Researcher: What surface does this minibinder cover on its target, a DUF35 domain-containing protein from the Asgard group?

Target: MVDITNLKYYTKDYLEGIDNKIFYGAKCNKCGNVMVPAKVLCTKPGCQSADIELIELKPEGKIAAFTCIGVGTTPFVERGYSIRNPYCVAIVQLDNGEMLSGQLLGDKESKITYDENQDPLIDGKPIKVGSEVMGDYDEYMEKLEGRRHGPDERKRCRLVFRLK

Starting binder: GRRSRRLRFSFEYPYDDDSARDVEVVVKNPLVTAAVLYPSGRKVDVTLEHPEVDDEDELIRLVGDVMLAVIDALERQQ

Folding the sequences together gives this model.
């Protein structure tokens, strides 16, 4: 039986890494499989080794899939979170074949526009399957609800992707 | 538990033949169901558990998780 506490611990290491601008994966020392985010057991079929080592990876790859979603989710607007412009979410395939999701941001305001063929651009750059991207660490303030004392928010980082 | 929500989006994914990638997503906490509907009438369904979405970062993560689940389902059916 997998210890659920250990699963949370490896997820915590990944998130703490991102907060420190480090992109961790996990390598299985038995079969060489690389996993993102880190796991406590090897995910390769037929392996299931627990001999897992955290490793630093480069968060770069190519867009495998993406969507750009327009304004329209009423509950999101009602909660005071404003999306004036569409936002884009990409699935990035890393050089090792692993896929992960992240928001696609531009170099400036991350403005989404469409060309004459209705193909999306972000800050004037075309977004396409196969586009090369580099991960970046986007700082934000996390609100700490339910706190009776201490700061109301804390600084965090999230992994985002930008077109090369 | 809140009311069910419906999201609809298309996504660009190069895999395969008849191209429509419209995804209709129904969120009924904690379950999310998504269906990919093709012009041919072919349908691919996925279901996943997802925590309640309360902010923009959680919505972005939900969209990404749905896209990954759909891609995985499509690849397993090939």
């Amino acid at each position: 039986m997998v210890d659920i506490t250990n699963l949370k611990y490896y997820t915590k290491d990944y998130l703490e890494g991102i907060d420190n601008k480090i992109f961790y994966g996990a390598k299985c020392n038995k079969c060489g499989n690389v996993m993102v985010p880190a796991k406590v057991l090897c995910t390769k079929p037929g392996c299931q080794s627990a001999d897992i080592e955290l490793i630093e990876l480069k968060p770069e790859g190519k867009i495998a899939a993406f969507t750009c979603i327009g304004v329209g989710t009423t509950p999101f607007v009602e909660r005071g979170y404003s999306i004036r412009n569409p936002y884009c979410v990409a699935i990035v395939q890393l050089d090792n074949g692993e896929m992960l999701s992240g928001q696609l941001l531009g170099d400036k305001e991350s403005k989404i526009t469409y060309d004459e063929n209705q193909d999306p651009l972000i800050d004037g750059k075309p977004i396409k399957v196969g586009s090369e991207v580099m991960g970046d660490y986007d700082e934000y303030m996390e609100k700490l609800e339910g706190r009776r004392h201490g700061p109301d928010e804390r600084k965090r980082c999230r992994l985002v992707f930008r077109l090369k | 538990g809140r009311r069910s929500r419906r999201l609809r989006f298309s996504f660009e994914y190069p895999y395969d033949d008849d191209s429509a990638r419209d995804v209709e997503v129904v969120v009924k906490n904690p379950l999310v169901t998504a269906a990919v509907l093709y012009p041919s009438g072919r349908k691919v369904d996925v279901t996943l558990e997802h925590p309640e979405v309360d902010d923009e970062d959680e919505l972005i993560r939900l969209v990404g998780d749905v896209m990954l689940a759909v891609i995985d389902a499509l690849e397993r059916q090939q």

Modeller: It covers a largely nonpolar patch on the target's strands, including A65, F66, T67, I69, V89 and I91. The binder's first strand pairs with the target backbone, and its helix lies across the patch. All structures and binding outcomes here are predictions, with no measurements behind them.

Researcher: Take D to L at position 54 with I to K at position 71. Loop residue D54 has a backbone hydrogen bond with target R79, and helix residue I71 grazes target A65 and I91.

Modeller: The design ranks far lower than the start, which remains our baseline. No reliable binding arrangement emerges. Losing the bond or placing charge beside nonpolar residues could be responsible.

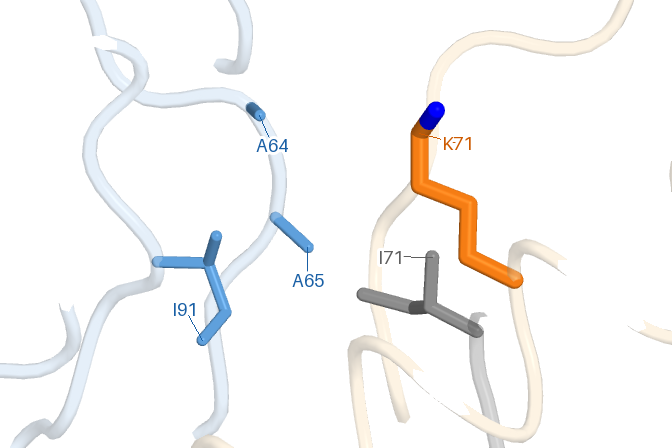
I to K at position 71 near target A64, A65 and I91, with the old side chain gray, the new orange and target residues blue. These views use one predicted model apiece and draw its polar contacts as dashes; the text follows the consensus of the predictions, so the two can differ.

Researcher: What about E to I at position 12? This strand residue rests against target F66 and pairs with its backbone.

Modeller: That is predicted to strengthen binding and becomes the baseline. Both contacts persist, and the binder shifts, bringing its L68 against target M99 and L100. Isoleucine probably suits both the strand and its aromatic neighbour better.

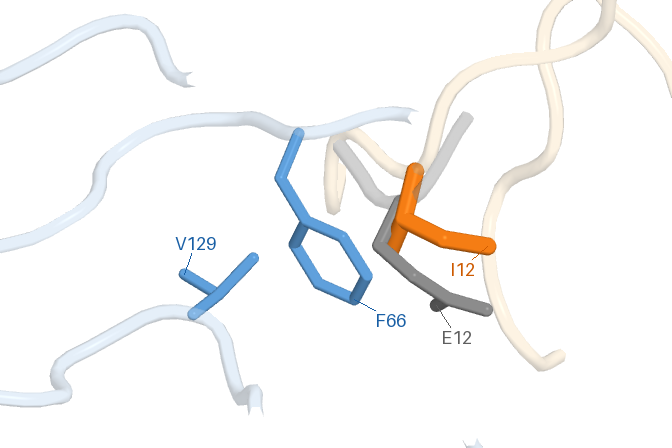
E to I at position 12, with target F66 and V129.

Researcher: And A to R at position 20 with L to M at position 59? Strand residue A20 has no lasting target contact, while helix residue L59 meets target F76.

Modeller: The pair ranks higher, and both carry forward. In a shifted pose, R20 remains unengaged and M59 keeps the target F66-distal contact with F76. Flexible methionine may fit that ring better, but neither replacement can be credited alone.

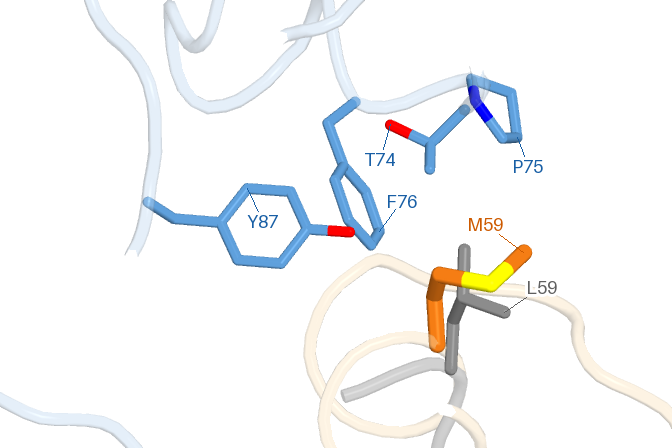
L to M at position 59, with target T74, P75, F76 and Y87.

Researcher: V to R at position 26, a strand site off the interface?

Modeller: The ranking is essentially unchanged, so valine stays. Binder I60 picks up target V89, but arginine finds no partner, which may be why it matters little.

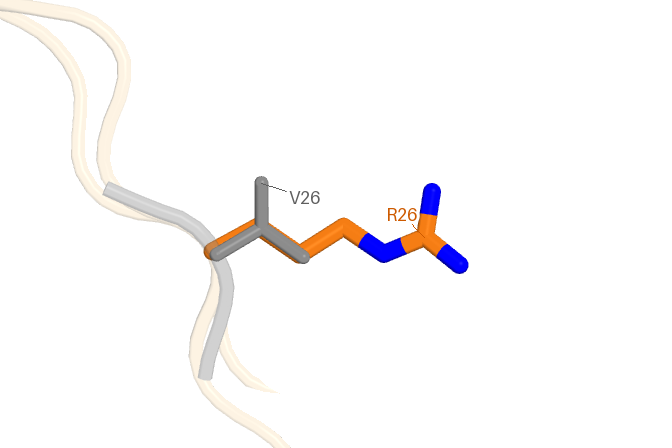
V to R at position 26, with no target residue close enough to show.

Researcher: Y to Q at position 13, where the binder's loop leans on target A65?

Modeller: This is predicted to weaken binding greatly. The binder moves, and glutamine only brushes target A64 and A65. The broad ring probably supplies packing that glutamine cannot.

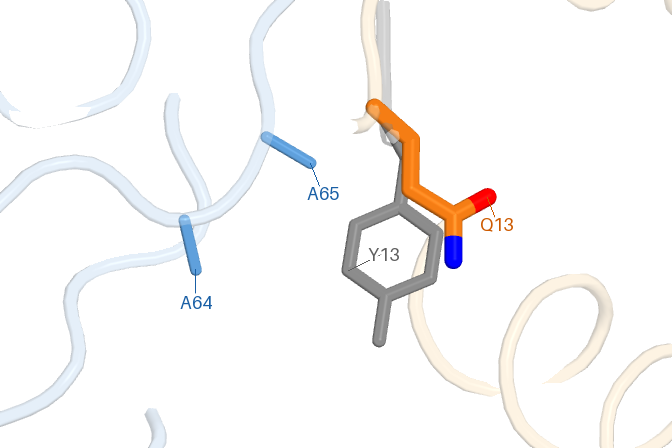
Y to Q at position 13, with target A64 and A65.

Researcher: I to V at position 60? This helix residue touches target F76, Y87 and Q103.

Modeller: It ranks about level, leaving the baseline as it is. Valine keeps target Y87 and Q103 and trades F76 for V89, apparently an even exchange.

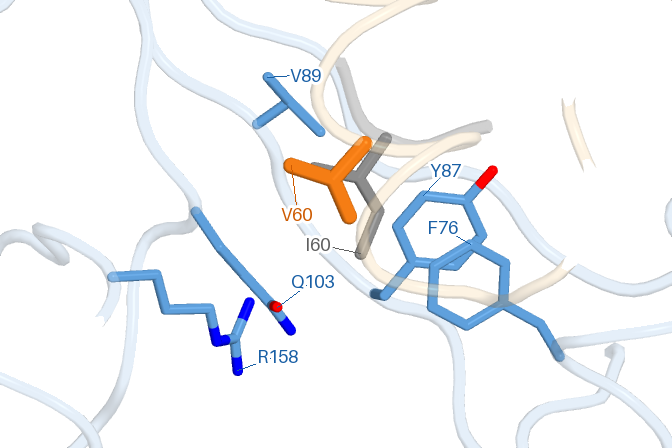
I to V at position 60, with target F76, Y87, V89, Q103 and R158.

Researcher: P to K at position 14 with M to Q at position 59? The loop proline contacts target V129, and the methionine target F76.

Modeller: Together they rank lower. After a shift, K14 lies against target A64, pairs with its backbone and hydrogen-bonds to target Q93. Binder Q59 keeps target F76 and bonds to Y87. These polar bonds may not repay the loss of nonpolar side chains, though the replacements' effects cannot be separated.

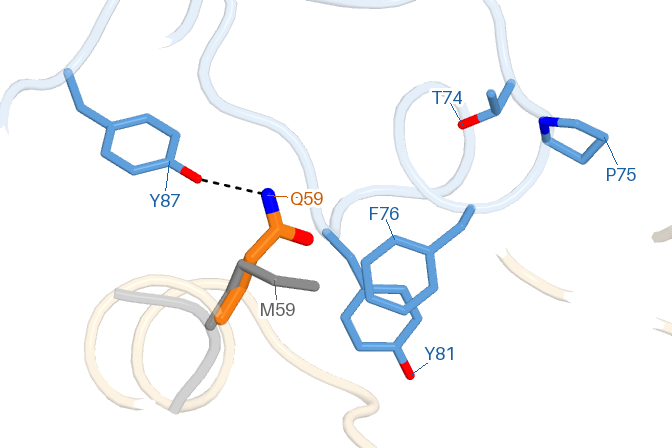
M to Q at position 59, with target F76, Y81 and Y87.

Researcher: L to Y at position 68, where the helix meets target I91 and M99?

Modeller: Predicted binding weakens. Tyrosine retains both partners, but the binder resettles, gaining contacts elsewhere while its M67 loses target A65. The larger ring may fit less comfortably.

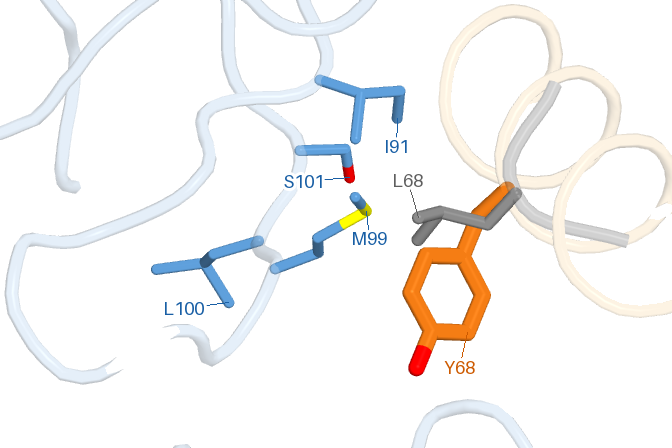
L to Y at position 68, with target I91, M99, L100 and S101.

Researcher: What of P to L at position 14, against target V129?

Modeller: It ranks lower. Leucine still reaches target V129 in an altered pose. Since both designs lacking this proline drop, its rigidity may help shape the loop.

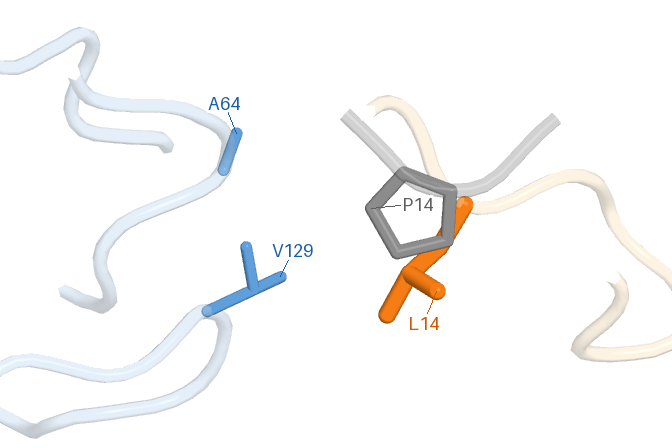
P to L at position 14, with target A64 and V129.

Researcher: D to Y at position 55, a loop residue that skims target F76?

Modeller: Predicted binding holds steady, and aspartate stays. The pose changes, yet tyrosine also just skims that ring, probably too lightly to help.

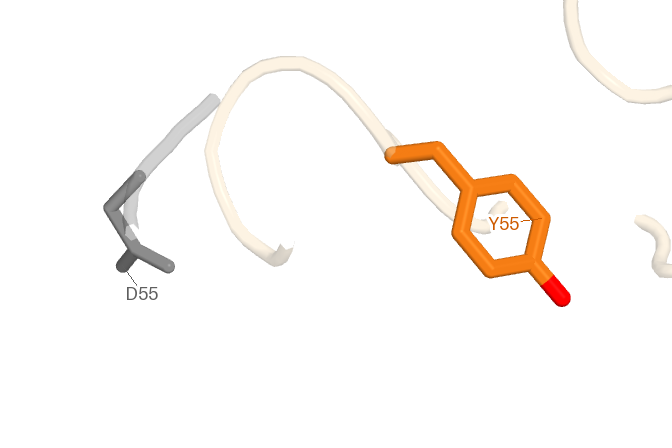
D to Y at position 55, with the old binder overlaid on the new pose and no target residue near enough to draw.

Researcher: L to M at position 7, where the first strand touches target T73?

Modeller: This ranks higher and becomes the baseline. The binder shifts and methionine has no persistent target contact, so the contacts do not explain the gain.

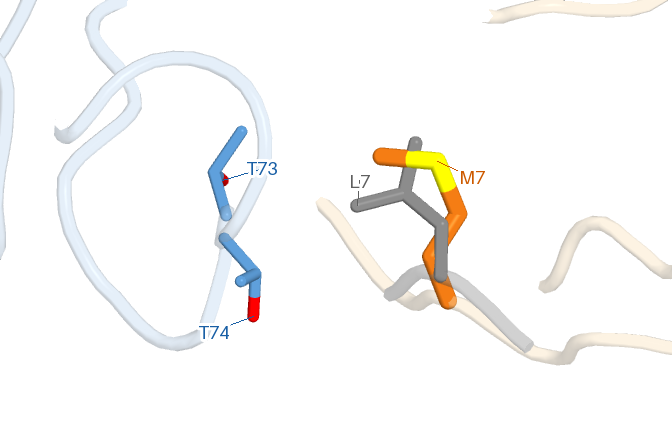
L to M at position 7, with target T73 and T74.

Researcher: E to Q at position 49 with D to I at position 65? Strand residue E49 forms a salt bridge with target K8, and helix residue D65 grazes target S101.

Modeller: The pair is predicted to weaken binding. Q49 merely brushes target I4 and T5, and I65 still grazes target S101. The lost salt bridge is a plausible cause, though it is not isolated.

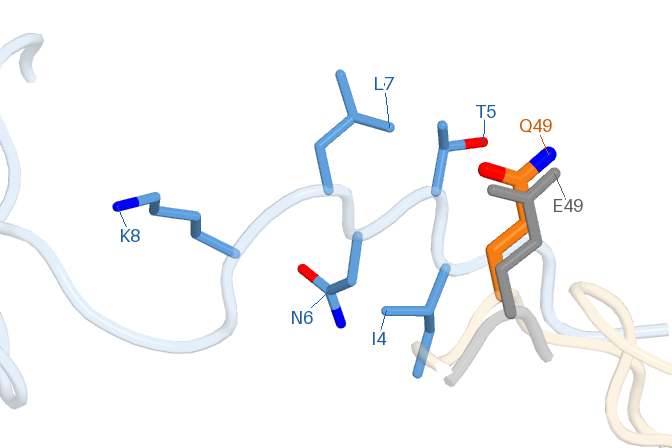
E to Q at position 49, with target I4 through K8.

Researcher: D to G at position 18, a loop residue with no regular target partner?

Modeller: The design ranks far lower. Glycine has no partner either, so contacts offer no explanation. It may make the loop too flexible.

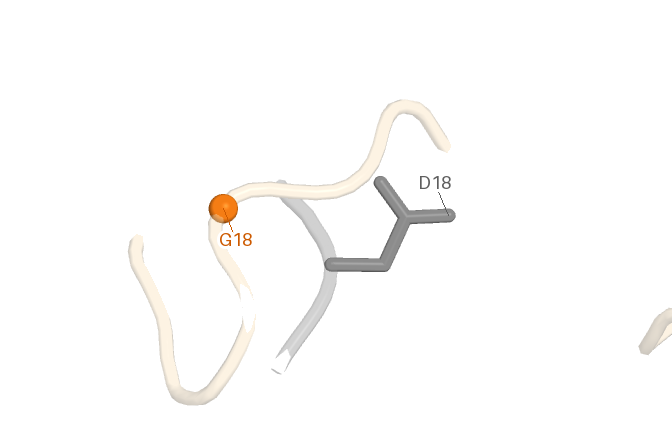
D to G at position 18, with the old binder overlaid on the new pose and no target residue within drawing range.

Researcher: F to H at position 9 with E to G at position 56? Strand residue F9 covers target T67 and I69, while helix residue E56 has no stable target contact.

Modeller: Predicted binding weakens sharply. H9 keeps only target I69, G56 stays unengaged, and binder I60 gains target V89. Poorer nonpolar packing, a loosened helix or both could account for it.

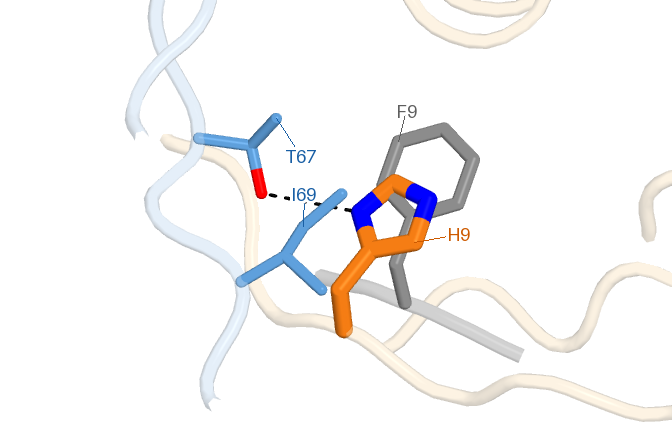
F to H at position 9, with target T67 and I69.

Researcher: R to F at position 5, a first-strand residue with no settled target contact?

Modeller: That ranks lower. Phenylalanine reaches target P75 as the pose moves. Binder E56 bonds to target Y81 and binder I60 meets target V89, but binder M67 loses target A65. The peripheral gains may come at the expense of central packing.

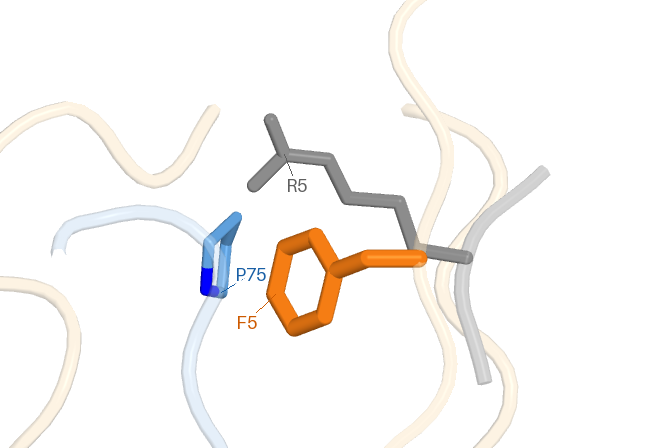
R to F at position 5, with target P75.

Researcher: V to E at position 63, where the helix sits on target I69 and V89?

Modeller: It ranks far below the baseline, with no dependable bound pose. Burying a charge against those nonpolar residues is probably too costly.

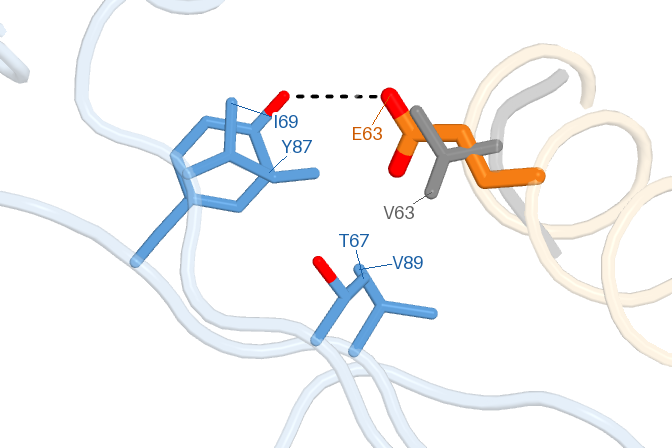
V to E at position 63, with target T67, I69, Y87 and V89.

Researcher: Which design is best overall?

Modeller: The one combining L to M at position 7, E to I at position 12, A to R at position 20 and L to M at position 59. It ranks far higher than the start, with a confidently predicted interface.

Its sequence: GRRSRRMRFSFIYPYDDDSRRDVEVVVKNPLVTAAVLYPSGRKVDVTLEHPEVDDEDEMIRLVGDVMLAVIDALERQQ

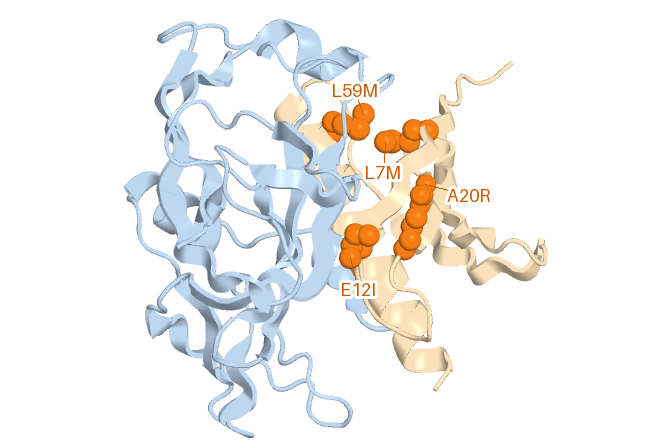
The final complex, with the target pale blue, the binder pale orange and replaced side chains as orange spheres.

Researcher: So what does this target want from a binder?

Modeller: The predictions favor a paired strand with nonpolar side chains: binder F9 over target T67 and I69, and binder I12 on target F66. In the following loop, they favor an aromatic at 13 and proline at 14.

They also favor a nonpolar helix face: M59 on target F76, isoleucine or valine at 60 against target Y87, V63 on target I69 and V89, and M67 and L68 around target I91. Binder D18 appears worth keeping, as perhaps does the acidic E49 opposite target K8.

They disfavor charge within the nonpolar patch, aromatic replacements at binder positions 5 and 68, and glycine at 18. Extra contacts alone do not ensure stronger predicted binding.